Interviewer: How does this 63-residue minibinder sit on its target, an FAD-binding domain-containing protein from Actinomycetes?

Starting design: SLAAMRYFLKNNMSGRLSPEDDIEFADRKLKRYLAKAKSDEERAVIRRYFGENREALMRRAAQ

Target: MITGLDVRYPAGDHPLAGRRVPDATLKTAHGATRVHELLHAARPVLLNLSGNTEVTAAGWTDRVDVVEARSEHDYWPVPVVGEVDAPAALLIRPDGHVAWVADADVPPDVPALRTALSTWFGPAKTVTP

A model of the two together, with the target as the first chain:
């Protein structure tokens, strides 16, 4: 069993994918916060920074916290890589590693989001159509 | 590109935050799109779309 190691998990080619999420500053309906404040409950977070309704955790809302926010800054610092555009959305595991990410201003890869949700957090609950 | 701009504007009307926050965010995006524009004609299109979006957001704020 590997514990305590800094491991970059596979999650695609995005600079944020598989890395620990930067502690960016966010604005929410309740005021300012930081990404790492969202992780204090040790639950997965689906962070929607674009308002896109296709970014959803339907079927996983019992296990995943869905958070609506705006990034305060246009760029996020990423260790080694440097500054990258703030993403449109992120799925963040309880350990703070990015399992899925959507680029700004392009349609999100919703099938990949659903795959990441099922891979990391189990099958969707049955939802009524 | 103009396609990315239109996609942003369509989705920035979610209403999940205050209209004032959505306006501020859109104003930041406007600056970035204007900086990338390659002609005065493209800048005019960008300003028109963001202007229409801003008016819609302001109407929501006023009820």
């Amino acid at each position: 069993m590997i514990t305590g190691l800094d491991v970059r998990y596979p999650a695609g080619d995005h600079p944020l994918a598989g890395r620990r999420v930067p502690d960016a500053t966010l604005k929410t309906a309740h005021g300012a916060t930081r990404v790492h404040e969202l992780l204090h409950a040790a639950r997965p977070v689906l962070l929607n920074l674009s308002g896109n309704t296709e970014v959803t955790a339907a079927g996983w809302t019992d296990r995943v916290d869905v958070v609506e926010a705006r990034s305060e800054h246009d760029y996020w610092p990423v260790p080694v890589v440097g500054e990258v555009d703030a993403p449109a959305a992120l799925l963040i595991r309880p350990d703070g590693h990015v399992a899925w990410v959507a680029d700004a201003d392009v349609p999100p890869d919703v099938p990949a989001l659903r795959t990441a949700l099922s891979t990391w957090f189990g099958p969707a609950k049955t939802v009524t159509p | 590109s103009l396609a990315a701009m239109r996609y942003f504007l369509k989705n920035n009307m979610s209403g999940r935050l205050s209209p004032e926050d959505d306006i501020e965010f859109a104003d930041r995006k406007l600056k970035r799109y204007l900086a990338k524009a390659k002609s005065d004609e493209e800048r005019a299109v960008i300003r028109r779309y963001f202007g229409e979006n801003r008016e819609a957001l302001m109407r929501r704020a006023a009820q």

Designer: The structures are modeled, so read every effect on binding as a prediction, not a measurement. The binder's first helix lies against target loops around N52 and D105. The loop after it meets target T28, A29 and E68 through R70, and the second helix makes salt bridges with target K27, R70, D74, D85 and D105.

Interviewer: What happens with N12Y and Y33S in the binder?

Designer: N12, in the first helix, hydrogen-bonds to target R70, and Y33, in the second, to target D105. The variant is predicted to bind far worse and has no reliable pose. Both bonds may be lost, but the two effects can't be separated.

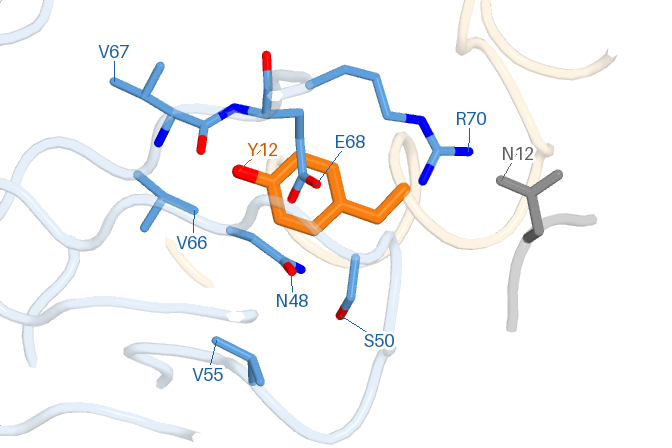
N12Y overlaid on the earlier pose, with the old side chain gray, the new one orange, and target residues, including S50, E68 and R70, blue. Here and below, any dashes link polar atoms that lie close in one sampled model; the text goes by what most predictions agree on, which may be fewer bonds.

Interviewer: And N12W with Y33A?

Designer: These replace the same partners of target R70 and D105, and are predicted to be strongly deleterious. The binder's placement is uncertain. Tryptophan may be too bulky, and alanine has no hydroxyl to offer the aspartate.

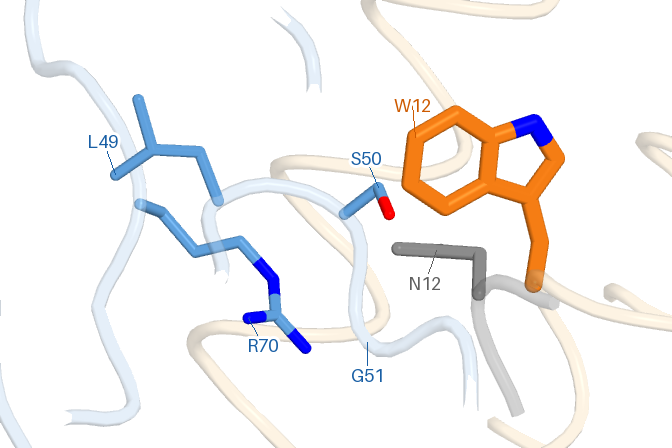
N12W beside target L49, S50, G51 and R70.

Interviewer: What about R28E and K29W in the second helix?

Designer: R28 hydrogen-bonds to the target backbone at S71 and E72 and pairs with target D74, while K29 pairs with target D105. Predicted binding is much worse, with no clear pose. Removing two positive charges and adding a negative one probably suits this acidic surface poorly.

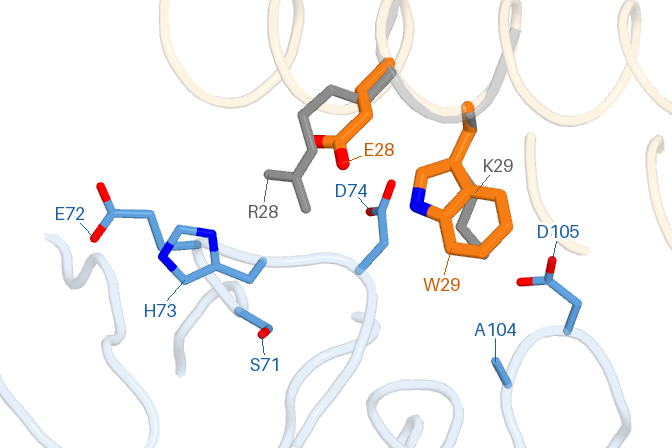
R28E and K29W overlaid on the earlier pose, near target S71, E72, D74 and D105.

Interviewer: How does F25L with R32K fare?

Designer: In that same helix, F25 rests against target R70, and R32 touches target D74, hydrogen-bonds to Y75 and pairs with D85. The variant is predicted to bind far worse, and its contacts are uncertain. Both changes preserve the general chemistry, so shape likely matters at one position or both.

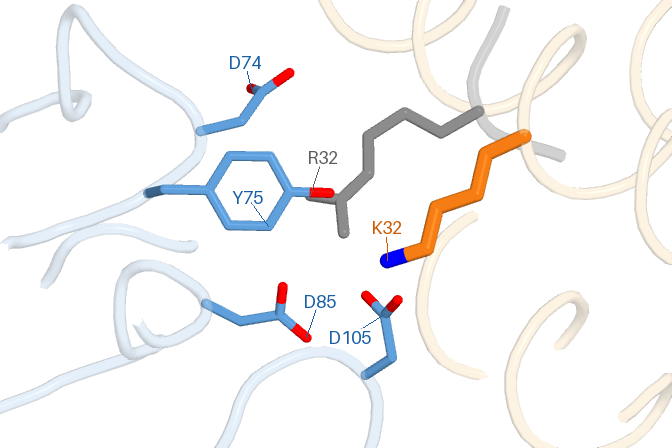
R32K near target D74, Y75 and D85.

Interviewer: And N11H with R28L?

Designer: N11, in the first helix, touches target N52, and R28 holds target S71, E72 and D74. The pair is predicted to be highly deleterious, leaving no dependable pose. Leucine can't make arginine's polar bonds, a plausible cause, though histidine may contribute.

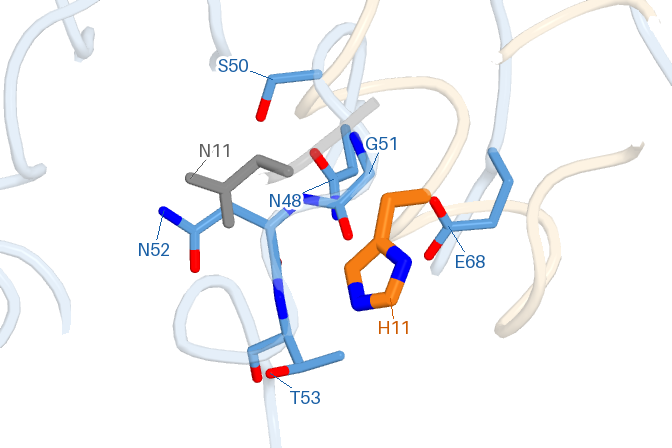
N11H overlaid on the earlier pose, near target S50, G51 and N52.

Interviewer: What do L17M and F25P do?

Designer: L17, in the binder's loop, nestles among target T28, A29, A69 and R70, and F25 also lies against that arginine. This variant is predicted to bind much worse. No convincing pose emerges. Proline removes the aromatic ring and may distort the helix, which obscures methionine's effect.

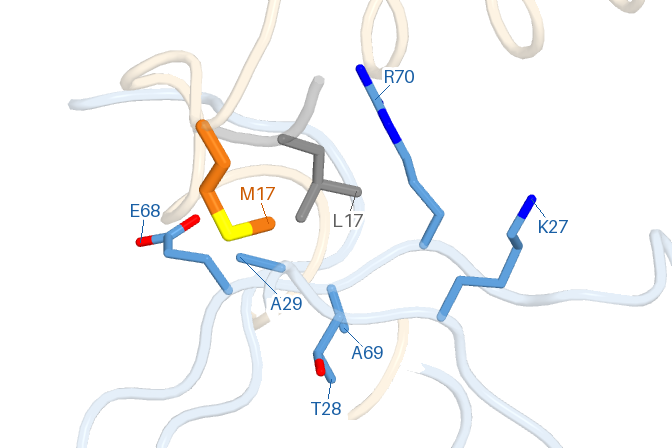
L17M overlaid on the earlier pose, among target T28, A29, A69 and R70.

Interviewer: And F25Y alone?

Designer: That adds a hydroxyl to the ring lying against target R70, and is predicted to be deleterious. Without a trustworthy pose, I can only suggest that the hydroxyl lacks room or a bonding partner.

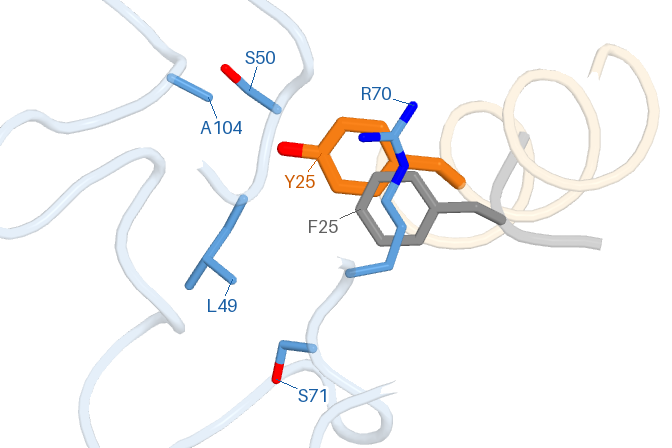
F25Y near target L49, R70 and S71.

Interviewer: What about R28N with K29E?

Designer: The original residues form salt bridges with target D74 and D105, respectively. Far worse binding is predicted, with no settled placement. Asparagine is shorter than arginine and uncharged, and the aspartates probably repel glutamate.

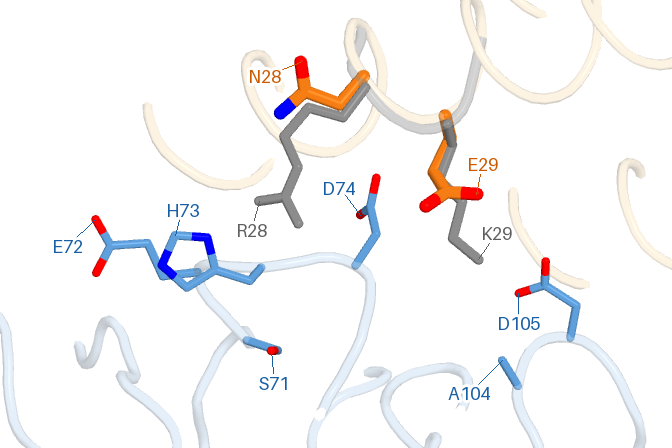
R28N and K29E overlaid on the earlier pose, near target S71, E72, D74 and D105.

Interviewer: And L17I with R28M?

Designer: L17 contacts target T28, A29, A69 and R70, while R28 bonds to target S71, E72 and D74. The changes are predicted to be strongly deleterious, and the pose is unresolved. Methionine keeps much of arginine's length but lacks its charged tip, which may matter, as may isoleucine's different branching.

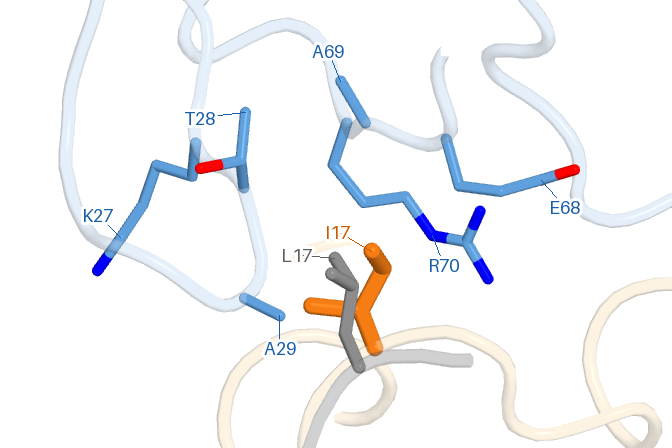
L17I among target T28, A29, A69 and R70.

Interviewer: What does A4R do?

Designer: We are still comparing with the starting design, where A4, in the first helix, only grazes target D105. The variant is predicted to bind far better and becomes the working design. R4 forms a salt bridge with target D103, hydrogen-bonds to the backbone of A104 and lies along D105 and V106. Binder D21 also gains a salt bridge to target R70. A long, positive side chain apparently engages an acidic loop that alanine scarcely reaches.

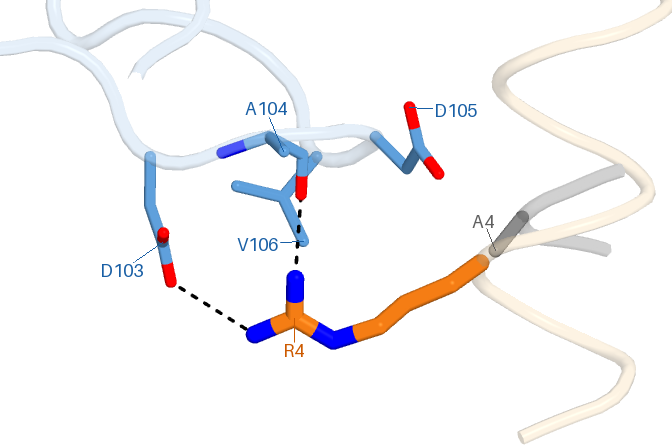
A4R beside target D103, A104, D105 and V106.

Interviewer: What about adding Y7L and N53H?

Designer: Y7, in the first helix, hydrogen-bonds to target N52 and touches D105, V106 and P107. Binder N53, in the third helix, has no lasting target contact. The pair is predicted to be beneficial, and both join the working design. L7 sits against target V106 and P107, while H53 makes no stable contact. Among other shifts, binder R4 loses its bridge to target D103, and binder D21 its bridge to target R70. Leucine may suit the nonpolar patch, but neither change can take the credit alone.

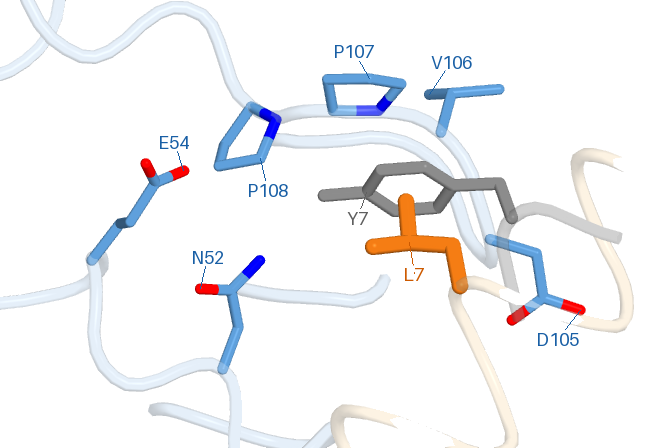
Y7L near target N52, D105, V106 and P107.

Interviewer: And R16M in the binder's loop?

Designer: R16 touches target G51 and forms a salt bridge with target E68. The variant is predicted to bind much worse, so arginine stays. Methionine spreads across target L49 through G51 and E68 through R70, but the bridge is gone, as is a hydrogen bond from binder S14 to the backbone of target G51. Broader contact seemingly can't replace those polar interactions.

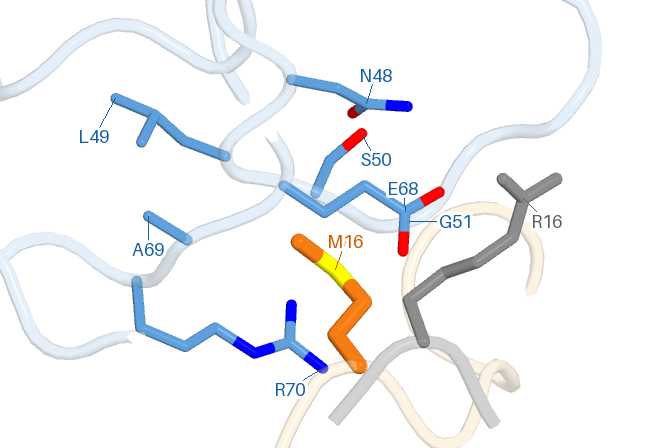
R16M near target S50, G51, E68 and R70.

Interviewer: How about L7S with F25H?

Designer: L7 covers target V106 and P107, and F25 meets target R70. Together the changes are predicted to be severely deleterious. The binder can't be placed reliably, though making both side chains smaller and more polar plausibly weakens the packing.

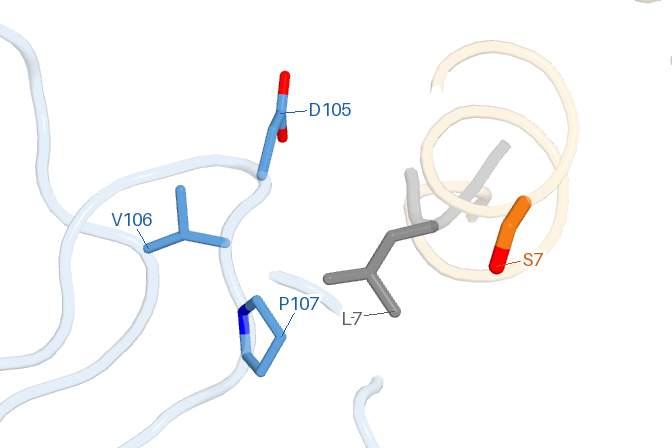
L7S overlaid on the earlier pose, beside target D105, V106 and P107.

Interviewer: And R32H by itself?

Designer: R32 touches target D74 and bonds to target Y75 and D85. With histidine, the design is predicted to bind worse. H32 holds no consistent contact, probably because it is shorter and mostly uncharged.

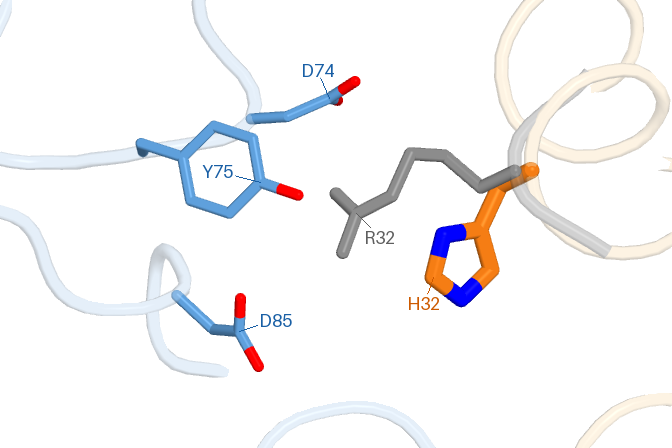
R32H with target D74, Y75 and D85.

Interviewer: What happens with N11Y and D22L?

Designer: N11 touches target N52, and D22, in the second helix, pairs with target R70. The combination is predicted to be deleterious. Y11 lies against target G51 and N52, but L22 only brushes target R70. Binder R16 also loses its bridge to target E68, and binder S14 its bond to target G51. These lost polar contacts likely outweigh the added packing.

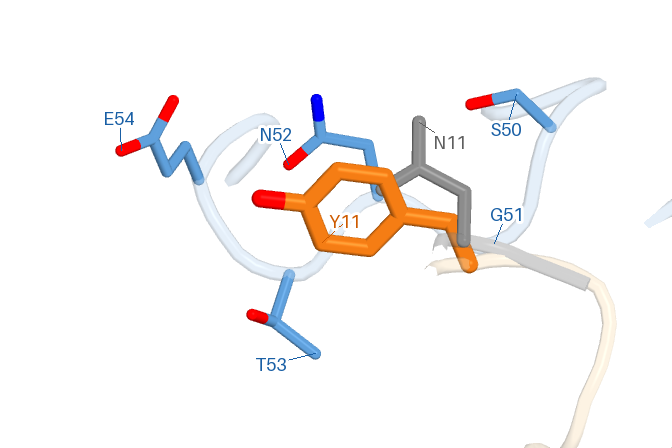
N11Y beside target S50, G51 and N52.

Interviewer: And D21I with Y49E?

Designer: D21, in the second helix, pairs with target K27, while Y49, in the third, has no persistent target contact. This variant is predicted to bind better and becomes the working design. I21 rests against target R70, binder N11 gains contact with target S50, and E49 stays off the interface. Isoleucine may help enclose the arginine's hydrocarbon stem, although an indirect effect of Y49E remains possible.

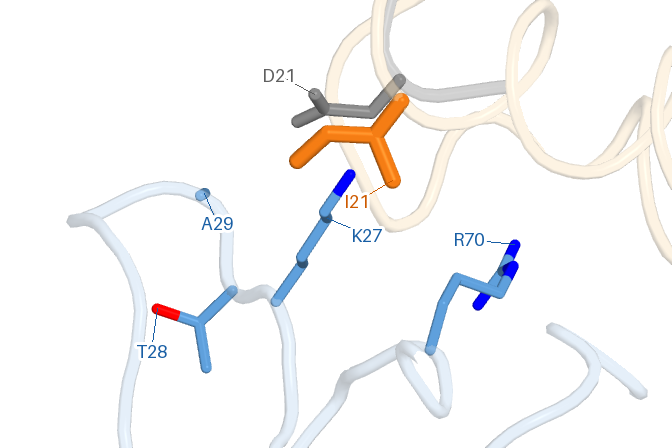
D21I near target K27, T28, A29 and R70.

Interviewer: What does E24K do?

Designer: E24, in the second helix, forms a salt bridge with target K27. Reversing the charge is predicted to be roughly neutral, and the working design keeps glutamate. K24 puts a positive charge near the target's lysine, so the contacts don't explain this tolerance.

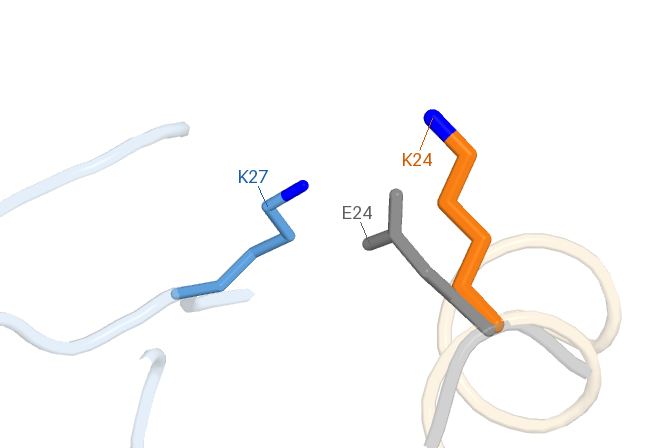
E24K beside target K27.

Interviewer: And K29Y with A44E?

Designer: K29 pairs with target D105, and A44, in the third helix, has no regular target contact. The variant is predicted to bind worse. Y29 merely grazes target D74, and E44 finds no stable partner. Binder R4 loses its contacts with target A104 and V106, and binder R32 its hydrogen bond to target Y75, though it gains a bridge to target D74. Losing lysine may loosen this whole region, but the changes aren't separated.

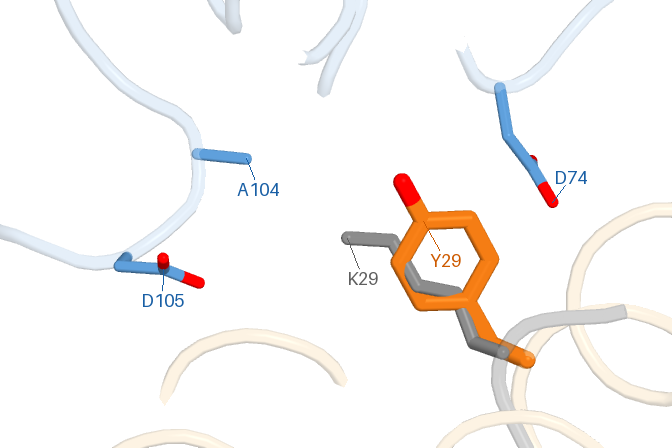
K29Y near target D74, A104 and D105.

Interviewer: Which design comes out best overall?

Designer: The one carrying A4R, Y7L, D21I, Y49E and N53H. It is predicted to bind far better than the start, with a confidently modeled interface.

Final design: SLARMRLFLKNNMSGRLSPEIDIEFADRKLKRYLAKAKSDEERAVIRREFGEHREALMRRAAQ

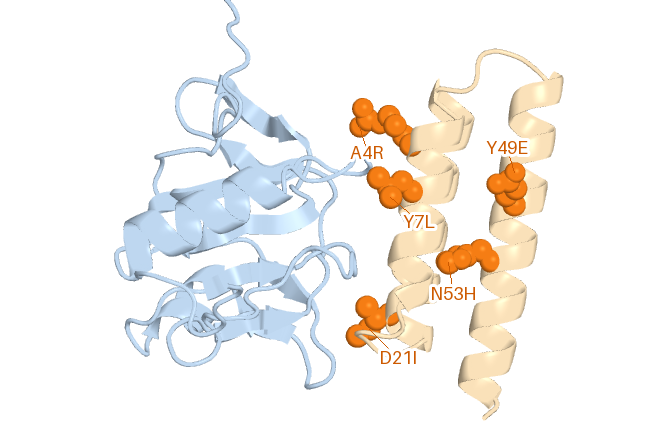
The final complex, with the target pale blue, the binder pale orange and the side chains that differ from the start as orange spheres.

Interviewer: So what does this target want from a binder?

Designer: The predictions favor long, positive side chains facing its acidic regions. Single changes support binder R4 at target A104 through V106, binder R16 at target E68, and binder R32 at target Y75 and D85. Paired changes also suggest keeping binder R28 for target D74 and binder K29 for target D105.

Around target R70, they favor nonpolar packing from binder L17, I21 and F25, with binder D22 supplying the opposite charge. Binder L7 appears to suit target V106 and P107. The small polar binder residues N11 and S14 meet the target's S50 to N52 loop, and binder Y33 bonds to target D105, though their individual contributions are unresolved.

The predictions argue against shortening or neutralizing the interface arginines, adding a hydroxyl to binder F25, or combining a bulky residue at binder position 12 with a small one at 33. Salt bridges to target K27 look dispensable, whereas trading the one to target E68 for wider nonpolar contact is predicted to be strongly deleterious.